A nanobody against the anti-sigma F factor antagonist

The target was the anti-sigma F factor antagonist from Thermoanaerobacteraceae: MGAKFSKKDSTLVVKIEGELDHHEAERVKRAIDEEYEKKSCKNMIFELKNLTFMDSSGIGVIIGRYKKVKNNGGKVAIVNANQHLKKVIEVSGLLRIIKCYNSLEEAIKDM

The starting binder was this nanobody: QVQLQESGGGLVQAGGSLRLSCAASGSIENVLLMTWYRQAPGKQREWVATMFITGNKYYASSVEGRFTLSRDNAKNTVYLQMNSLKPEDTAVYYCNLEIGNDDYWGQGTQVTVSS

Structure prediction before any mutation:
Amino acid sequence: MGAKFSKKDSTLVVKIEGELDHHEAERVKRAIDEEYEKKSCKNMIFELKNLTFMDSSGIGVIIGRYKKVKNNGGKVAIVNANQHLKKVIEVSGLLRIIKCYNSLEEAIKDM
Amino acid sequence: QVQLQESGGGLVQAGGSLRLSCAASGSIENVLLMTWYRQAPGKQREWVATMFITGNKYYASSVEGRFTLSRDNAKNTVYLQMNSLKPEDTAVYYCNLEIGNDDYWGQGTQVTVSS
Repeated sequence: MGAKFSKKDSTLVVKIEGELDHHEAERVKRAIDEEYEKKSCKNMIFELKNLTFMDSSGIGVIIGRYKKVKNNGGKVAIVNANQHLKKVIEVSGLLRIIKCYNSLEEAIKDM
Repeated sequence: QVQLQESGGGLVQAGGSLRLSCAASGSIENVLLMTWYRQAPGKQREWVATMFITGNKYYASSVEGRFTLSRDNAKNTVYLQMNSLKPEDTAVYYCNLEIGNDDYWGQGTQVTVSS
């Protein structure tokens, strides 16, 4: 499984490692949804420090979780994306709906 | 208040095509996200596809390559072209438009794909 989880207050921190592509998207989506519901979280932070690749399927996982969290009254953020992933995120349109931070601590302050 | 009306659903044989429409009562020029969801009986609502105001389009892996989003701003309408339909695509399809922080929903249109 390419996702690991931790919780800070009501925020689920989702650490995605490796590649988030067509092959992994459905498994990662299900794992996130199960953990988010199991821990009764409000907000979600995607920790992307160790994410090396993301395609349109991966963008879809993030969009879907954004809508799920927003419908639950929560907020979504991205932290620690490397320079390549920052470009992917920028051109994807995700910055229109999700803020990116350079640290987990800064994102938590806005939650 | 923006009102949405989905249309274009119906009964279709597996392998067939349908085009869903989502007509808005006002301008969609400032819509940030245009999303289709679907919900099969007894299941949670499932994300299908999203188009950003920028024109970027994203699809769930289960429909990628078969479904295509488009829009016509002059008609205030968003479309979902569904090709190569399968029985597992059977669901009520919902249009969702996000303007600012507000979400607007239609009442849904039924798609039934027979084998």

The site was largely helical, with a nonpolar patch around target Ile59, Ile63 and Ile97 bordered by the basic Lys67, Lys70 and Arg96. At the start, binder Trp47 in the framework and Thr50, Phe52 and Tyr58 in CDR2 gathered around target Ile63. The binder's CDR1 leucines, Leu32 and Leu33, lay against target Ile97, while its CDR3 acids, Glu98 and Asp103, paired with the two lysines.

Numbering is sequential along each chain and follows no antibody scheme. All structures and outcomes were computed, with nothing measured in a lab.

1. In this model, L33T appeared to leave the binder better at binding the target. The leucine had rested against target Tyr66 and Ile97, whereas threonine hydrogen-bonded to Lys67. Binder Thr35 also bonded to that lysine as Asn96 let go, and binder Gln44 reached target Lys68. A small polar group probably suited the lysine's surroundings enough to offset some lost packing. This variant became the current lead.

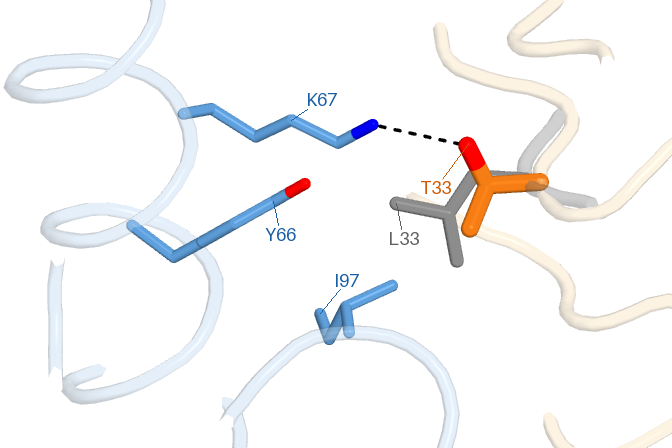
L33T beside target Tyr66, Lys67 and Ile97, with the old side chain gray, the new one orange and target residues blue. The close-ups each come from a single predicted structure, whose polar contacts are dashed; the discussion ignores those that don't recur across predictions.

2. In the Y58K and E98N variant, predicted binding was greatly diminished. Binder Tyr58 had covered target Ser56, Ile59, Ile63 and Ser92 and bonded to the Ser92 backbone, while Glu98 had engaged target Tyr66, Lys67 and Lys70. The variant could not be placed reliably. Losing either the ring or the charge might have been responsible.

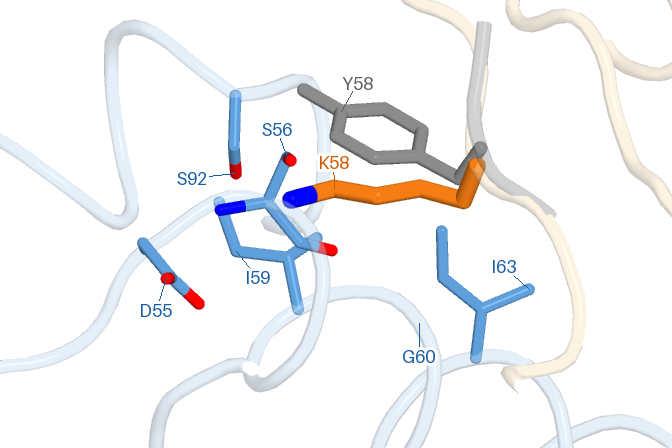
Y58K laid onto the earlier pose, near target Ser56, Ile59, Ile63 and Ser92.

3. With N56A and Y58Q, the binder's modelled hold loosened sharply, and no dependable complex emerged. Binder Asn56 and Tyr58 had hydrogen-bonded to the backbone of target Val91 and Ser92, respectively. An alanine side chain cannot make such a bond, and glutamine lacks tyrosine's broad face, so both swaps may have contributed.

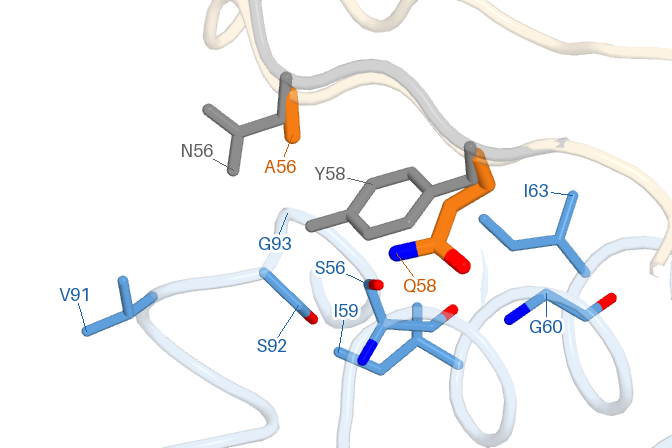
Y58Q and N56A laid onto the earlier pose, near target Ile63, Val91 and Ser92.

4. T50V with Y59W appeared to make the modelled binder worse at binding. Valine kept threonine's contact with target Ile63, but tryptophan found no steady partner where binder Tyr59 had grazed target Gly60. Although CDR2 gained packing elsewhere, binder Leu32 left target Arg96 and Ile97, and the bond to target Lys68 disappeared. Those losses perhaps outweighed the gains.

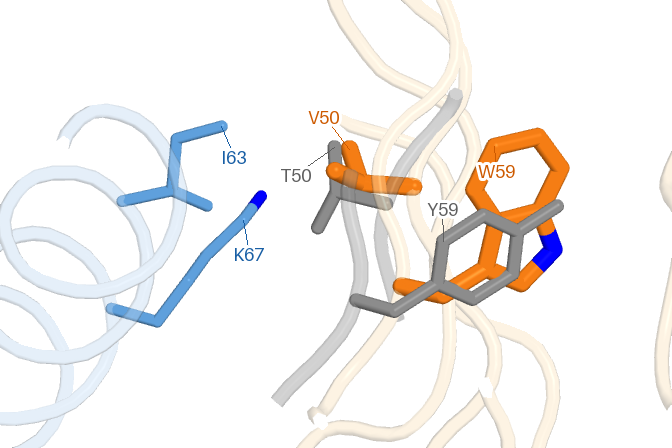
T50V and Y59W with target Ile63 and Lys67.

5. For the L32Y and I53Y variant, computed binding was diminished. Binder Tyr53 lay against target Arg96, which isoleucine had only brushed, but Tyr32 gave up leucine's contacts with Arg96 and Ile97. The bonds from binder Thr33 and Gln44 to the target lysines also went. The larger rings may have shifted the binder, and L33T remained the only swap kept.

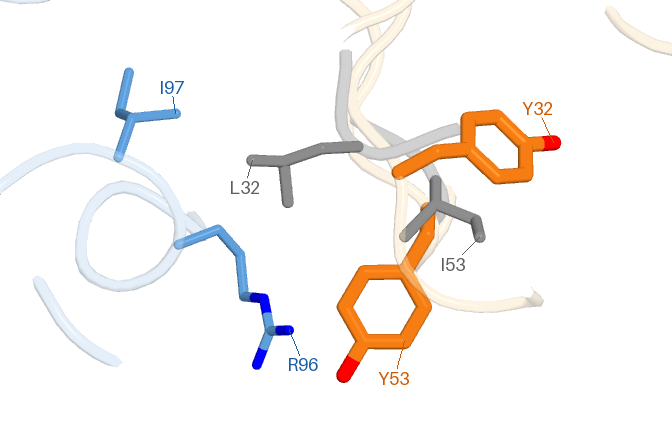
L32Y and I53Y with target Arg96 and Ile97.

6. With Y59L and E98V, the predicted hold became far looser, leaving the binder's position uncertain. Binder Tyr59 had been marginal to the interface, whereas Glu98 had hydrogen-bonded to target Tyr66 and formed salt bridges with Lys67 and Lys70. Valine can do neither, which made it the likelier cause, although the swaps were not separated.

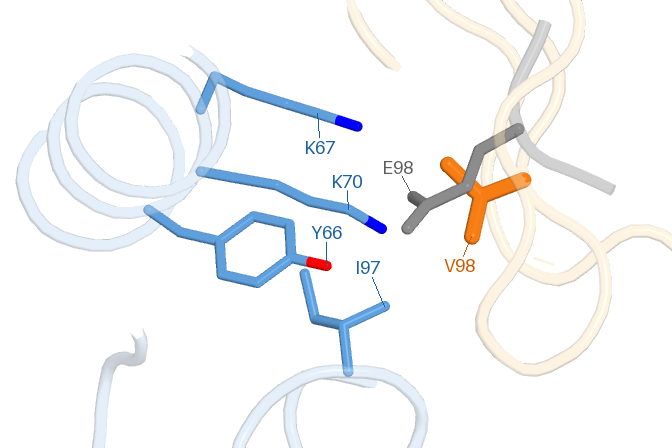
E98V with target Tyr66, Lys67 and Lys70.

7. In the model, V31L with T54S appeared to improve binding. Binder position 31 had no steady target contact before or after, and position 54 still only skimmed target Arg96. Elsewhere, binder Glu98 regained packing against target Tyr66, while Leu32 eased away from target Arg96. These contacts did not clearly explain the gain. Both swaps joined the current lead.

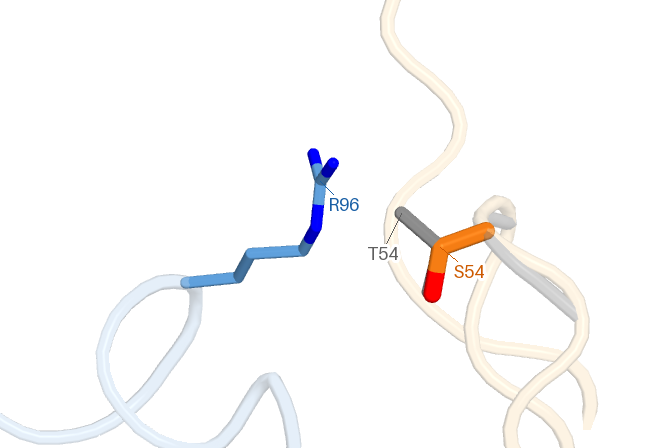
T54S beside target Arg96.

8. The T33N and N56Y variant had greatly diminished predicted binding. Binder Asn33 preserved the hydrogen bond to target Lys67, but Tyr56 merely brushed target Val91 and Ser92, losing asparagine's bond to the Val91 backbone. Binder Thr50 and Phe52 also lost contact with target Ile63 and Arg96, respectively. The bulky tyrosine may have unseated CDR2, though Asn33 could have contributed.

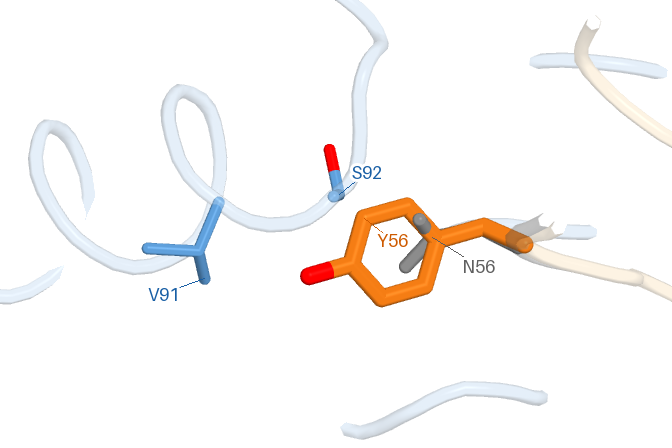
N56Y beside target Val91 and Ser92.

9. With N96D and E98Y, the computed hold loosened severely, and no trustworthy arrangement remained. Tyrosine removed the carboxylate with which binder Glu98 had bridged target Lys67 and Lys70. A new acid at binder position 96, where asparagine had only grazed Lys67, did not rescue the variant, suggesting that the placement of the charge mattered.

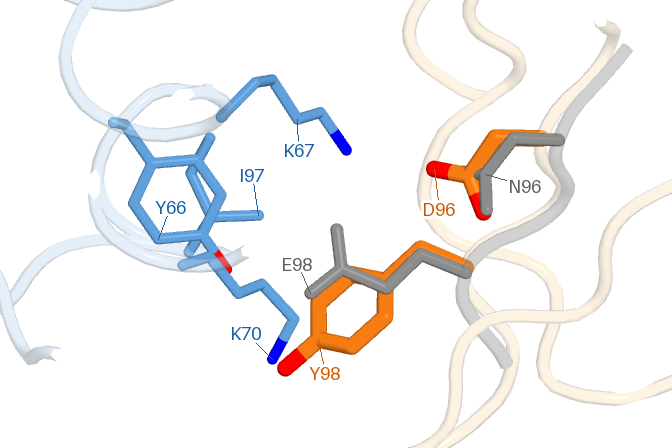
E98Y and N96D with target Tyr66, Lys67 and Lys70.

10. T33R alone appeared to leave the modelled binder far worse at binding. Binder Thr33 had hydrogen-bonded to target Lys67, and arginine would bring a long, positively charged side chain beside that lysine. Repulsion and crowding were both plausible, but the complex was too uncertain to show either.

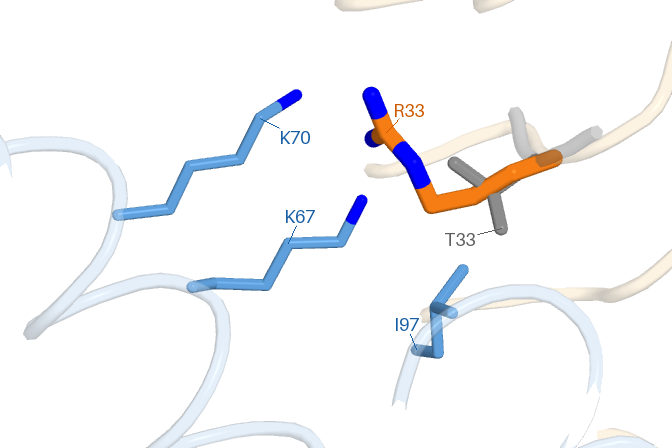
T33R laid onto the earlier pose, near target Lys67, Lys70 and Ile97.

11. In the L32I and I99K variant, predicted binding was enhanced. Binder Ile32 settled against target Arg96, which leucine by then scarcely reached, so the different branching may have fitted better. Binder position 99 in CDR3 had no steady target contact as either residue, though an indirect benefit remained possible. Both swaps were carried into the current lead.

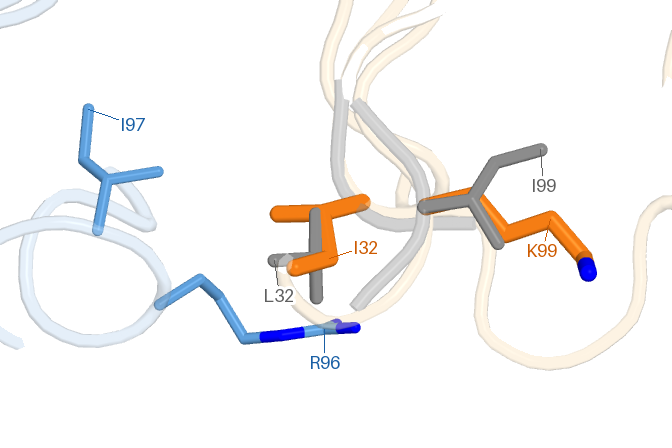
L32I and I99K with target Arg96 and Ile97.

12. With D103K, the binder's modelled hold loosened greatly. Binder Asp103 had formed a salt bridge with target Lys70. The new lysine still lay against Lys70, but like charges now stood where opposite ones had been. With no other contacts changing, this single swap pointed to a need for negative charge here.

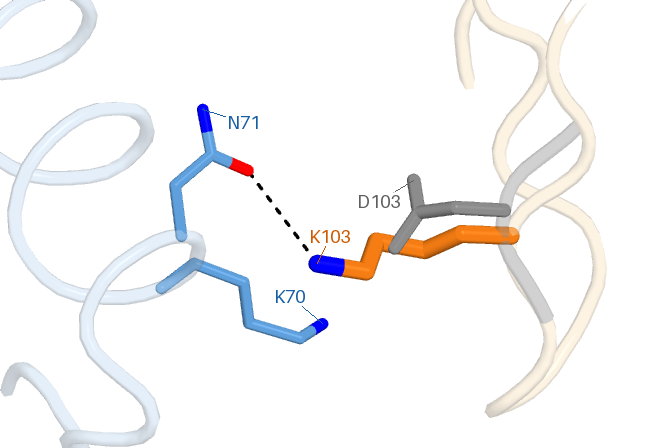
D103K beside target Lys70 and Asn71.

13. In this model, Y58L with E98A appeared to make binding much worse, and the binder found no reliable seat. Leucine remained hydrophobic but lacked the reach and hydroxyl of tyrosine, which had spanned target Ile59, Ile63 and Ser92. Alanine could not replace the salt bridges to target Lys67 and Lys70. Either loss might have sufficed.

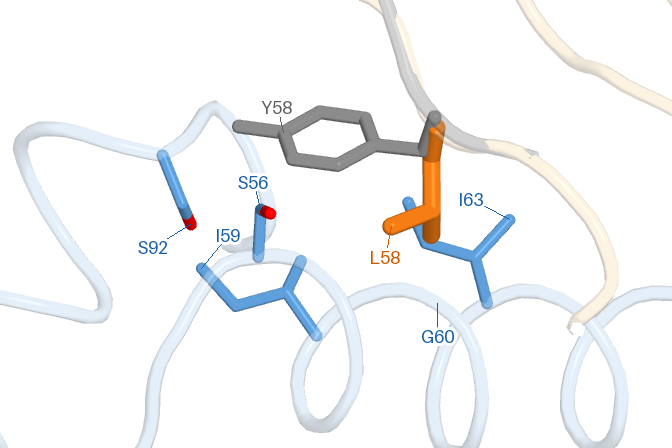
Y58L laid onto the earlier pose, near target Ile59, Ile63 and Ser92.

14. For the F52W and Y59P variant, computed binding fell steeply, with no credible docking. Binder Phe52 had nestled among target Ile63, Gly93, Arg96 and Ile97, a space that may have been too tight for tryptophan. Binder Tyr59 had made little contact, but proline there could have distorted the backbone next to Tyr58.

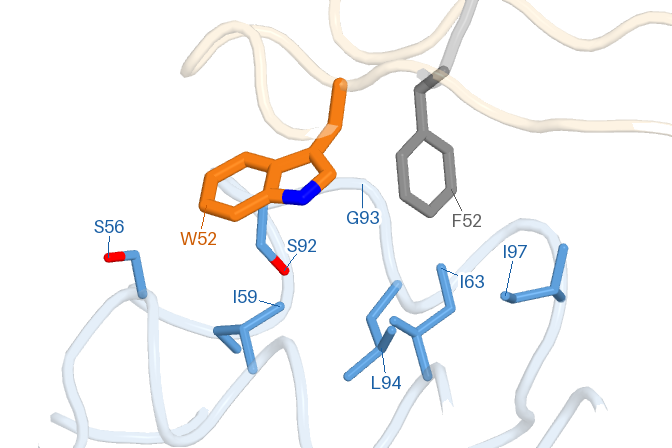
F52W among target Ile63, Gly93, Leu94 and Ile97.

15. With T35Q and Y58M, the predicted hold slackened drastically, and the new contacts could not be assigned. Binder Thr35 had both lain against target Lys67 and hydrogen-bonded to it, and glutamine was perhaps too long to do the same. Methionine offered neither tyrosine's flat ring for target Ile59 and Ile63 nor its hydroxyl for Ser92.

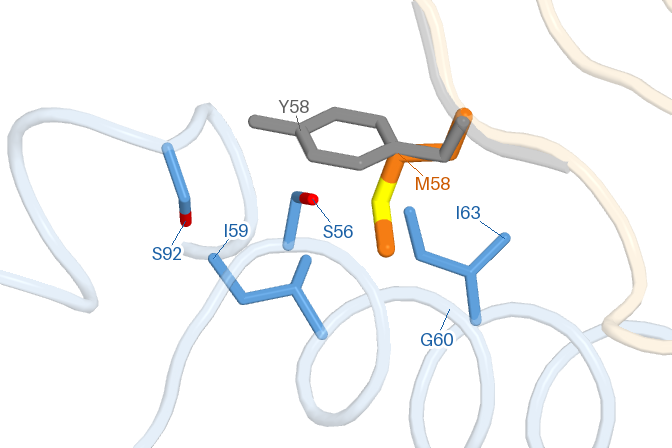
Y58M laid onto the earlier pose, near target Ile59, Ile63 and Ser92.

16. I53S with D103H appeared to leave the modelled binder much poorer at binding, and its placement was doubtful. Binder Ile53 had only skimmed target Arg96, while Asp103 had paired with target Lys70. Histidine supplies no negative charge, so the lost salt bridge seemed the likelier cause, in keeping with D103K.

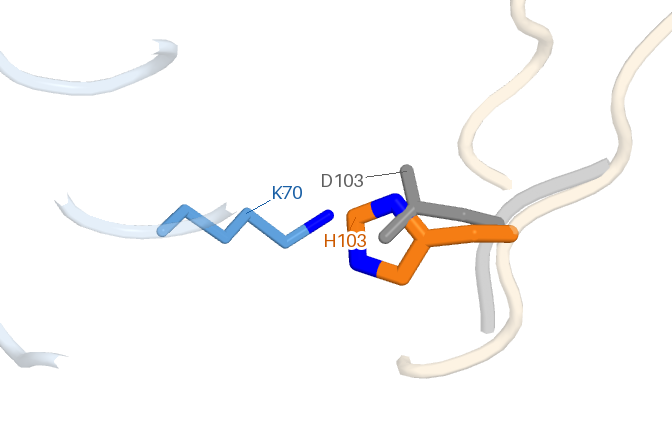
D103H laid onto the earlier pose, beside target Lys70.

17. In the T35Y and F52I variant, predicted binding was sharply diminished, and no convincing complex formed. Tyrosine probably crowded target Lys67 where binder Thr35 had fitted closely. Isoleucine may also have covered less of the surface between target Ile63 and Ile97 than the phenylalanine ring had.

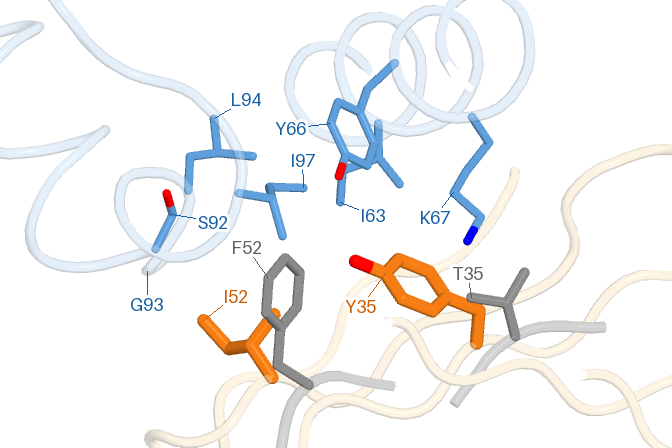
F52I and T35Y with target Ile63, Lys67 and Ile97.

18. With T35I alone, the computed hold became far weaker, and the binder's orientation was unresolved. Isoleucine is branched like threonine, but it is larger and has no hydroxyl to offer target Lys67. Together with the glutamine and tyrosine variants, this suggested that binder position 35 needed to be both small and polar.

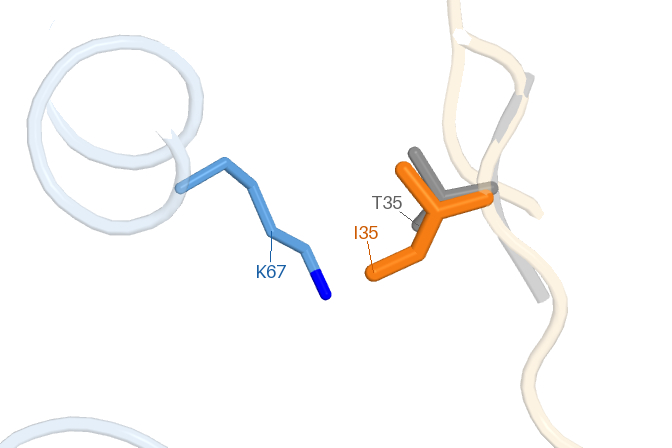
T35I laid onto the earlier pose, beside target Lys67.

19. In the model, F52S with N56Y appeared to leave the binder far worse at binding, without a dependable bound structure. Serine removed the ring that had lain against target Ile63 and Ile97, and tyrosine replaced the compact amide bonded to the backbone of target Val91 and Ser92. Both plausibly undermined CDR2, and neither was kept.

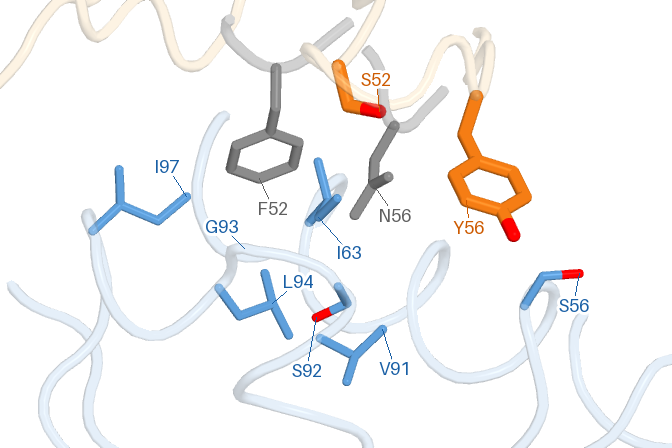
F52S and N56Y with target Ile63, Val91, Ser92 and Ile97.

The best design overall was variant 11, which carried V31L, L32I, L33T, T54S and I99K and was predicted to bind far better than the start, with a confidently modelled interface.

Its sequence was: QVQLQESGGGLVQAGGSLRLSCAASGSIENLITMTWYRQAPGKQREWVATMFISGNKYYASSVEGRFTLSRDNAKNTVYLQMNSLKPEDTAVYYCNLEKGNDDYWGQGTQVTVSS

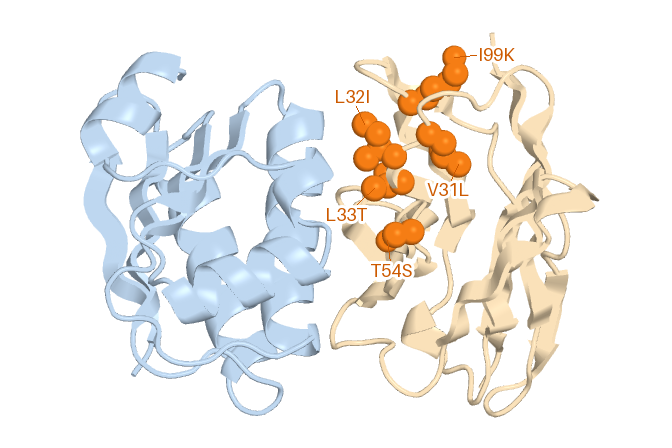
The whole final complex, with the target pale blue, the binder pale orange and side chains that differ from the start as orange spheres.

The predictions favored a binder that surrounded target Lys67 and Lys70 with small polar and acidic side chains. Binder Thr33 and Thr35 hydrogen-bonded to Lys67, Glu98 bridged both lysines, and Asp103 paired with Lys70. The evidence was cleanest at positions 33, 35 and 103, where single swaps isolated the effect.

On the nonpolar patch around target Ile63, they favored the rings of binder Phe52 and Tyr58, with Asn56 and Tyr58 bonding to the nearby target backbone. Those positions, like Glu98, were only changed in pairs, so their individual importance remained an inference. Binder Ile32 seemed to suit target Arg96, and the framework's Tyr37 and Trp47 supplied packing but were never varied.

The predictions disfavored positive charge facing the target lysines, bulky or nonpolar side chains at binder positions 33 and 35, and variants that removed the CDR3 acids, put a ring at position 56 or replaced the rings at 52 and 58. All the predicted gains came from variants that left this core intact and adjusted the residues around it.